# Shaping a nanobody against LprC

The target is LprC, a lipoprotein from Mycobacterium; the sequence here may cover just one domain.

Target sequence: MTTDILAKTVGADPLDIQSTFVGAICRWQAANPAGLIDITRFWFEQGSLANERKVAEGLKYQIESRSIAGVQSIVMRPNDPNGSCGVASDAAGVVGWWVNPQAPGIDACAQAIKLMELTLSTNS

Starting nanobody: QVQLQESGGGLVQAGGSLRLSCAVSGITISAAWMYWYRQAPGKQRELVAIINIYGYIEYADSAKGRFTISRDNTKNTVYLQMDNLKPEDTAVYYCNALDPFRDYWGQGTQVTVSS

Modelled complex:
């Protein structure tokens, strides 16, 4: 995932993105006209979609099952006025994306799903 | 109102240990991605350790084997145990919380490691 592709996906200026990559976790802090967005990708080879579902259920997120690029996935919606959204997919363990807008006005689920589609399509 | 209050910094000789604490109020740490960052003078802020809502823990290469992140959900507190400290660990250490709603930062605590 390049900074340019990520910026285009979430409607941010690539010059205004701060990124940090540590082990299995990548974090981007981006700005777009609606405000700041925190974006996180994780890929845990020893993780599972069942664990991600269990945690999301414990936090009382709304969970929707979905196939993304042919991969079994879940969409997770906390009750966030800003519309934060997460997606996790059953791919070599578990891969996930969170889009956490710091202000309302962004379709974070559409962005998280698109980021996952790009991830699963380019890293197969 | 959300507050992140770091403590436990100070002056220590190389090879020593410190335990940093981040006491959190206003949000529940088990529902947040919790981070430790540090910033040395004249350098960019860098990520040190992560503990997330899924129970996954990650460390920067500079911290692996020497630092341990943990949390106590009953005290709503995140810890960074720092062992075998080196002069290059000298920095202001920041607690950062990303919950589903907001990104919150503490004020920082100074860690100074003398040789």

The site spans a set of target strands carrying hydrophobic I25, F42, F44 and W98 and charged R27 and D38. Beside them lie a helix bearing E52, V55 and L59, and a loop region from P78 to S84. Numbering runs sequentially along each chain, without an antibody scheme.

All structures and binding effects here are inferred by computation, not observed. Each mutant is built on, and compared with, the baseline: the best design up to that point.

## Mutant 1

Q: Is binding impaired by Y54F, Y59F and P100G?

A: Yes, it is predicted to be severely impaired. In the baseline, binder Y54 in CDR2 lies against target F42, E52, V55 and W98, hydrogen-bonding to W98. Phenylalanine lacks the hydroxyl, while glycine may loosen CDR3 where proline meets target P78. Binder Y59 only grazes target V22. The mutant has no reliable pose, and no substitution can be singled out.

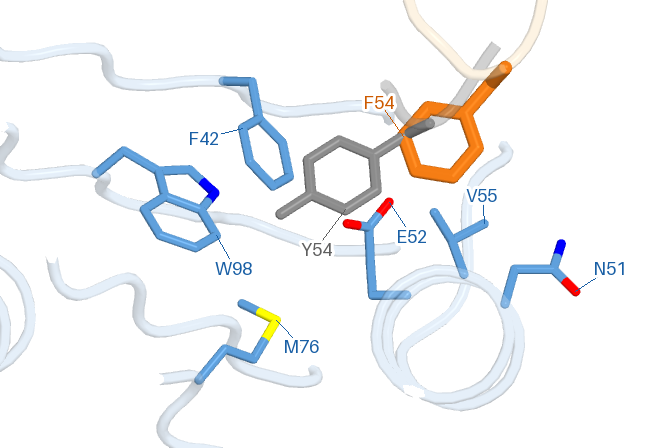
Y54F beside target F42, E52, V55 and W98, with the old side chain gray, the new one orange and target residues blue. Only one of the repeated predictions is pictured each time, with dashes for its possible hydrogen bonds; the text follows the consensus of the predictions, so the two can differ.

## Mutant 2

Q: Do Y35R and I53V weaken the interaction with the target?

A: Yes, the modelled interaction weakens greatly. Binder Y35 in CDR1 rests against target R27, so arginine could bring two positive charges together. Valine shortens the CDR2 side chain that reaches target L59. Without a trustworthy pose, both explanations remain inferences.

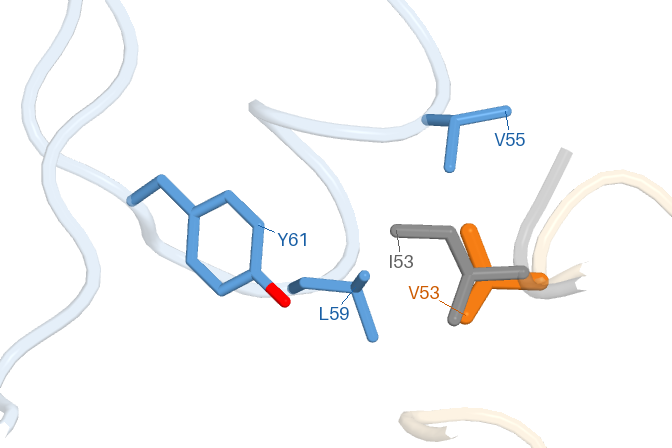
I53V, overlaid on the earlier design's pose, near target V55, L59 and Y61.

## Mutant 3

Q: What's the effect of D103T on binding?

A: Negative, by prediction. Binder D103 in CDR3 forms a salt bridge with target R27 and hydrogen-bonds to target Q29. Neutral threonine cannot keep the bridge, and the mutant's placement becomes uncertain. That attraction apparently outweighs any repulsion from nearby target D38.

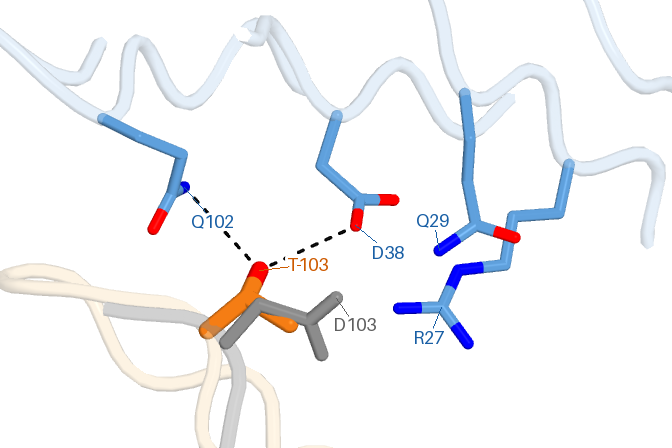
D103T among target R27, Q29, D38 and Q102.

## Mutant 4

Q: Which direction does binding move with A31Y and I53F?

A: Steeply downward, in the prediction. Binder A31 in CDR1 brushes target L59 and Y61, and binder I53 leans on the same leucine. Two aromatic rings may crowd this spot, though there is no dependable pose to confirm a clash.

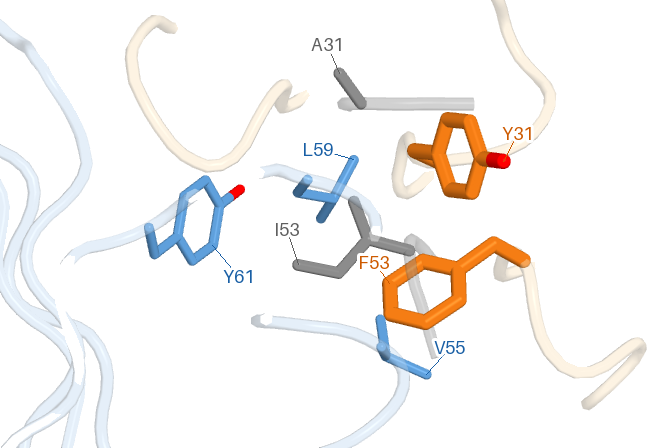
I53F and A31Y near target V55, L59 and Y61.

## Mutant 5

Q: Is binding impaired by Y35S, Y54L and L98R?

A: Yes, computed binding is heavily impaired, and no convincing pose emerges. Serine removes the ring beside target R27, and leucine removes the ring and hydroxyl near target F42 and W98. Binder L98 in CDR3 touches target D38 and N100. Arginine there might suit the aspartate, but any benefit is hidden in this combination.

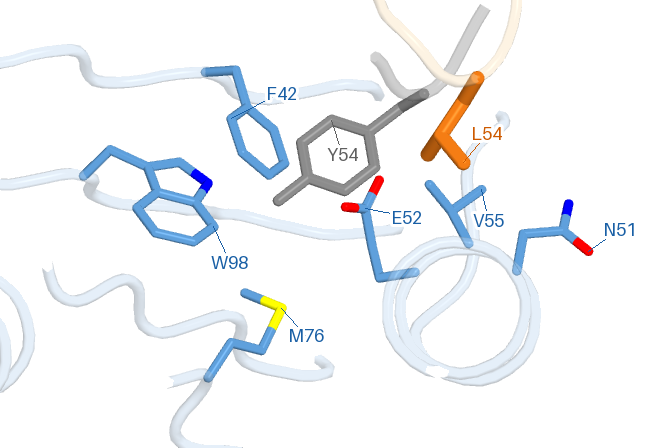
Y54L beside target F42, E52, V55 and W98.

## Mutant 6

Q: Do S30Q, I50Y and N52T weaken the interaction?

A: Yes, a large weakening is predicted. Binder I50 in CDR2 makes a hydrophobic contact with target I25, where tyrosine may be too bulky. The other two positions are peripheral: binder S30 skims target L59, and binder N52 skims target I25 and F44. The mutant cannot be placed reliably, and the cause stays open.

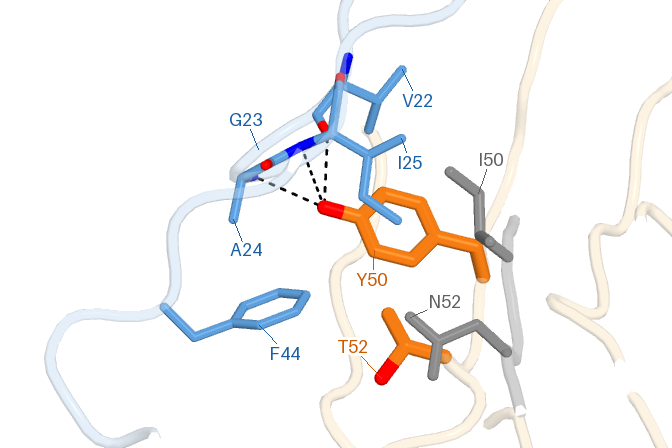
I50Y and N52T near target V22, I25 and F44.

## Mutant 7

Q: How do Y56D and P100D affect binding?

A: Negatively, and the predicted loss is large. Binder Y56 in CDR2 sits against target F44 and hydrogen-bonds to target E52. Aspartate gives up the ring and could repel that glutamate. Binder P100, whose backbone bonds to target S84, also trades a rigid ring for a charge. No credible pose results.

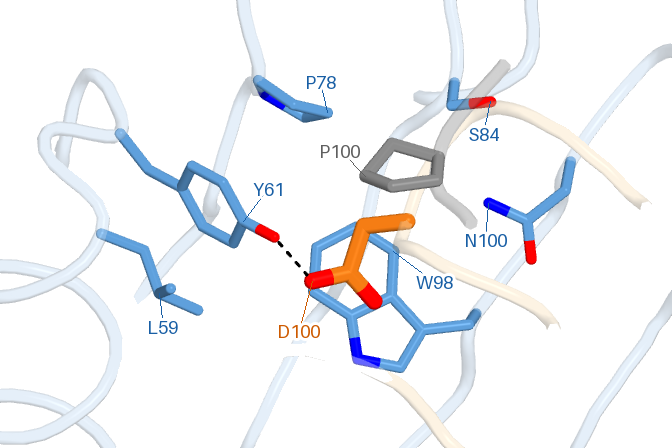
P100D near target P78, S84, W98 and N100.

## Mutant 8

Q: Which direction does binding move with E58D and F101R?

A: Far downward, according to the model. Binder E58 in CDR2 lies along target G23, A24 and I25, bonding to the A24 backbone; aspartate keeps the charge with less reach. Binder F101 in CDR3 covers target N79, D80 and P81, and arginine replaces its ring with a flexible charged chain. The pose is unresolved, so neither change can be judged separately.

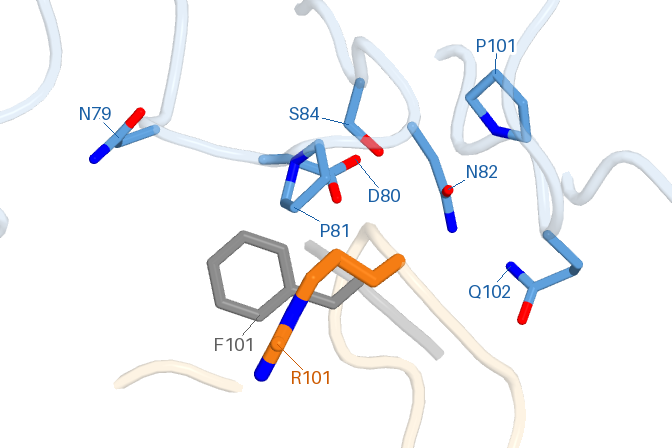
F101R, overlaid on the earlier design's pose, near target N79, D80, P81 and N82.

## Mutant 9

Q: Is binding impaired by W33F?

A: Yes, it is predicted to be impaired. Binder W33 in CDR1 spans target I25, T40 and F42. Phenylalanine keeps T40 and finds target W98 but loses the other two, while binder E58 gains contact with target V22. The smaller ring may cover this hydrophobic patch less well in these surroundings.

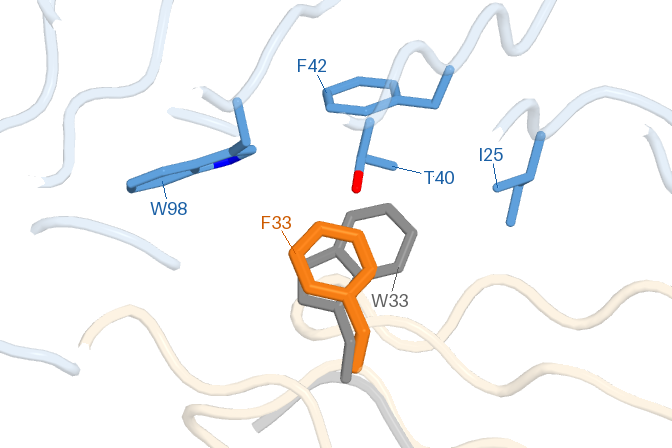
W33F among target I25, T40, F42 and W98.

## Mutant 10

Q: Do Y35S and P100N weaken the interaction?

A: Yes, the computed interaction is much weaker, with no settled pose. Serine offers target R27 no aromatic face, and asparagine lacks the proline ring that meets target P78. Both swap a ring for a small polar group, and either loss could matter.

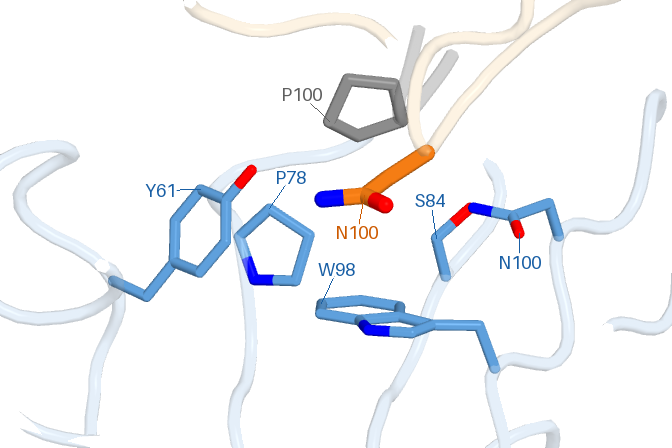
P100N, overlaid on the earlier design's pose, near target P78, S84 and W98.

## Mutant 11

Q: What's the effect of I53R, E58A and D103S?

A: Negative, with a large predicted drop. Arginine brings charge beside hydrophobic target L59, alanine removes the carboxylate near the target A24 backbone, and serine forfeits the salt bridge to target R27. That last loss echoes mutant 3, but this mutant's pose is too uncertain to apportion the damage.

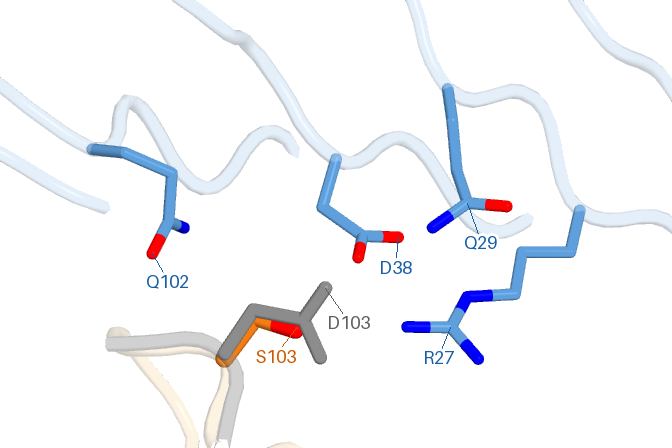
D103S among target R27, Q29, D38 and Q102.

## Mutant 12

Q: Which direction does binding move with W33F, N52T and E58D?

A: Upward, by prediction, and all three substitutions enter the baseline. Binder F33 again contacts target T40 and W98, while T52 just brushes target I25. Binder D58 keeps the hydrogen bond to the target A24 backbone and lies along V22, G23 and I25. Unchanged binder Y56 gains contacts with target F42, G47 and V94.

Perhaps the more compact side chains let CDR2 settle closer. W33F is unfavorable alone, and the other two appear in earlier unfavorable mutants, so the credit belongs to the combination.

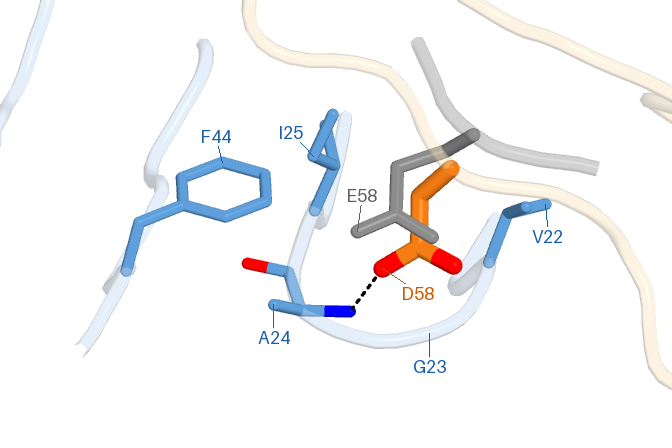
E58D beside target V22, G23, A24 and I25.

## Mutant 13

Q: Is binding impaired by I53L and F101R?

A: Not at all; predicted binding is enhanced, and both carry forward. In this baseline binder I53 only skirts target V55, L59, Y61 and W98, and leucine skirts the first three. Binder R101 keeps the backbone hydrogen bond to target N82 but loses the ring's contacts with target N79, D80 and P81. Binder A31 now rests on target L59.

These contacts do not clearly explain the gain. Compared with mutant 8, the result suggests that F101R depends on its context.

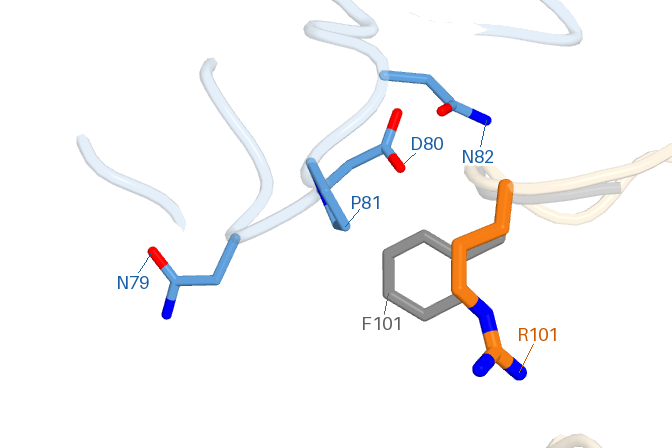
F101R beside target N79, D80, P81 and N82.

## Mutant 14

Q: Does S30R weaken the interaction?

A: No, the modelled interaction tightens, and R30 joins the baseline. Serine at this CDR1 position hardly reaches target L59, whereas arginine lies against it. Arginine's long hydrocarbon stem plausibly supplies the contact while its charged tip stays in water. As the only substitution, S30R earns the credit.

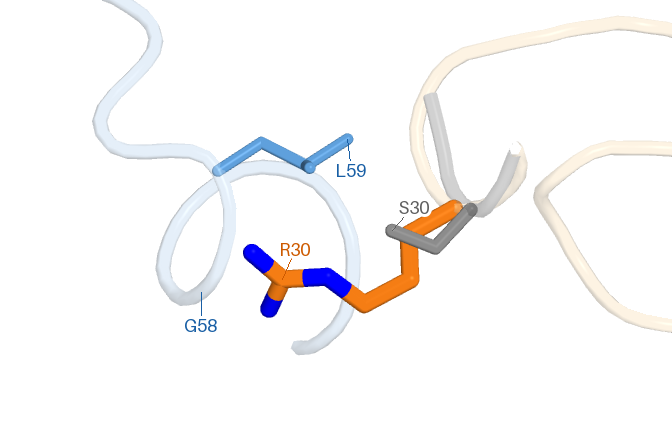
S30R near target G58 and L59.

## Mutant 15

Q: How do D58W and Y59I affect binding?

A: Negatively, by a wide computed margin. Binder W58 reaches target V22 but gives up aspartate's contact with target G23 and hydrogen bond to the A24 backbone. Binder I59 loses tyrosine's faint touch on the target. Elsewhere, binder Y54 loses its bond to target E52, and binder L98 leaves target N100, suggesting that the disturbance spreads.

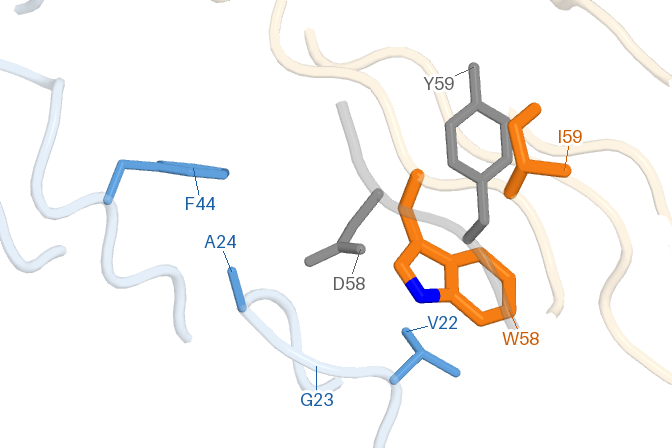
D58W and Y59I near target V22, G23, A24 and F44.

## Mutant 16

Q: Which direction does binding move with A31V, I50L and Y59D?

A: Sharply downward, as modelled. Valine adds bulk where binder A31 already meets target L59, leucine reshapes the contact with target I25, and aspartate puts a charge near target V22. Even modest shape changes may disrupt a close fit, but no reliable pose is available to show which matters.

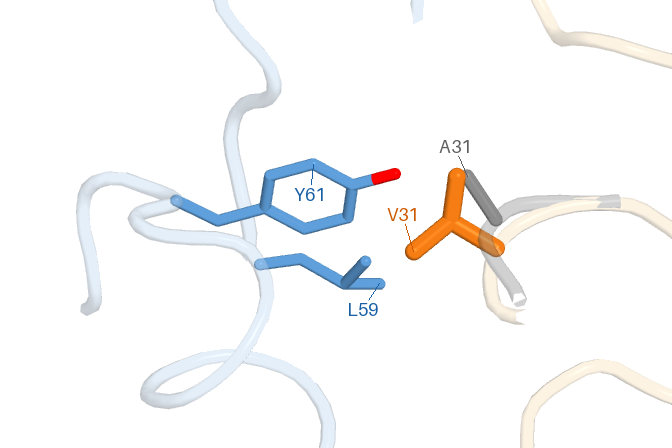
A31V, overlaid on the earlier design's pose, near target L59 and Y61.

## Mutant 17

Q: Is binding impaired by Y54K?

A: Yes, the predicted impairment is severe. Binder Y54 now nestles among target F42, E52, V55 and M76, hydrogen-bonding to E52 and W98, with a backbone bond to N51. Lysine might seem a partner for the glutamate, yet the mutant finds no trustworthy pose. This largely hydrophobic pocket probably needs tyrosine's ring and hydroxyl more than a complementary charge.

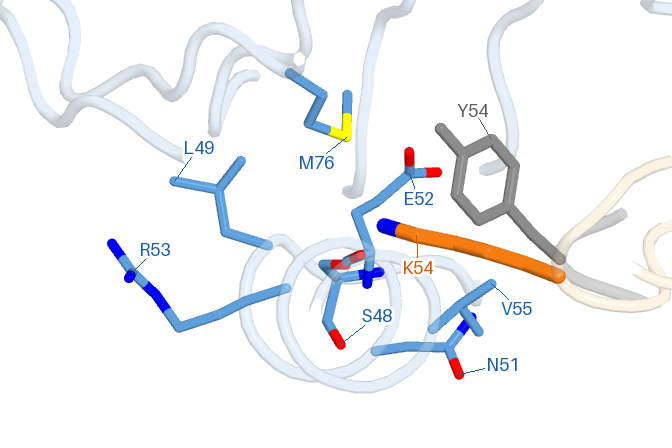
Y54K near target N51, E52, V55 and M76.

## Mutant 18

Q: Do L53F and Y54H weaken the interaction?

A: Yes, the prediction is much weaker. Binder F53 makes fuller contact than leucine, meeting target V55 and W98. Binder H54 retains target F42 and the bond to E52, but loses V55, M76 and the bonds to N51 and W98.

Binder Y56 also loses its bond to target N51, and binder P100 its contact with target D80. Binder D58 gains target V22, and binder D103 a backbone bond to target Q102. These additions apparently cannot offset a less well filled pocket, though neither substitution is isolated.

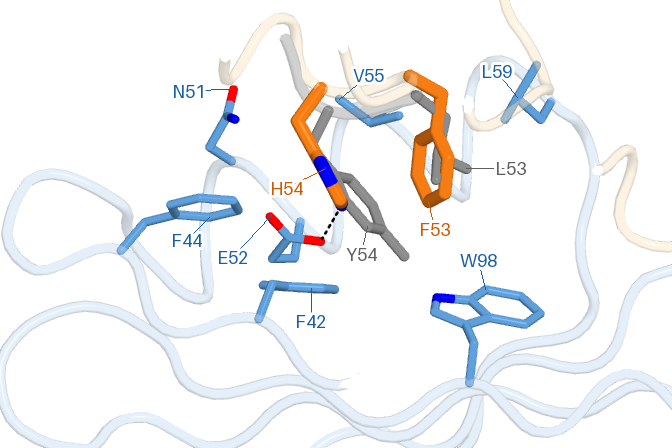
Y54H and L53F near target F42, E52, V55 and W98.

## Mutant 19

Q: What's the effect of R30G and D58K?

A: Negative, and strongly so in the model. Glycine removes the side chain resting on target L59, while lysine reverses the charge of the group bonded to the target A24 backbone. Both changes plausibly hurt, but the pose is too uncertain to tell.

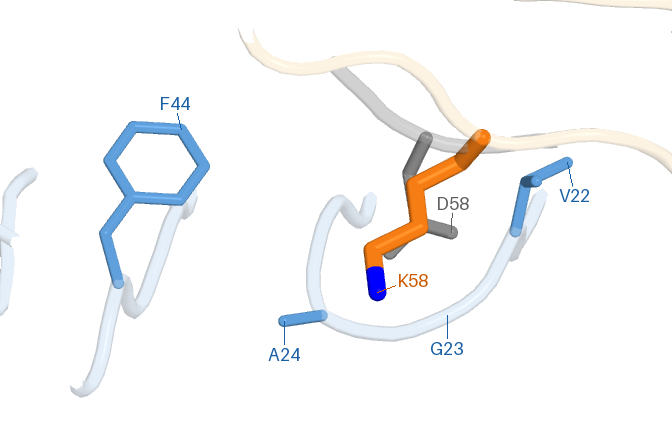
D58K near target V22, G23, A24 and F44.

## The final design

The best design overall is mutant 14, carrying S30R, W33F, N52T, I53L, E58D and F101R. Its predicted binding is far better than the starting nanobody's, and its interface is modelled with confidence.

Final sequence: QVQLQESGGGLVQAGGSLRLSCAVSGITIRAAFMYWYRQAPGKQRELVAIITLYGYIDYADSAKGRFTISRDNTKNTVYLQMDNLKPEDTAVYYCNALDPRRDYWGQGTQVTVSS

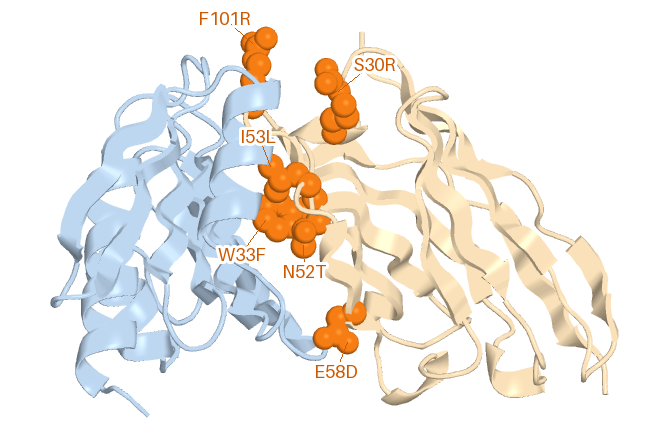
The whole final complex, with the target pale blue, the binder pale orange and side chains that differ from the start as orange spheres.

## What LprC wants from a binder

The predictions favor an aromatic core. Binder Y54 fills the pocket at target F42, V55 and M76 and bonds to E52 and W98; every mutant replacing it fares far worse. Binder Y56 covers target F42, F44 and V94. Binder F33 meets target T40, F42 and W98, but is favored only when introduced with T52 and D58.

Around target R27, the models favor binder D103 for the salt bridge, with Y35 alongside and hydrogen bonds from Y37 and N96. Binder D58 supplies an acceptor for the target A24 backbone. Hydrophobic binder L47, I50 and L98 meet target V22, I25 and N100, respectively.

At the edges, the predictions favor long R30 and small A31 against target L59, and binder P100 against target P78. Binder L53 and R101 help as a pair.

The predictions argue against replacing binder Y54 or neutralizing D103. With less certainty, because the evidence comes from combined substitutions, they also disfavor bulk at binder positions 31 and 50, a nonacidic residue at 58, and removing the rings at 35, 56 and 100.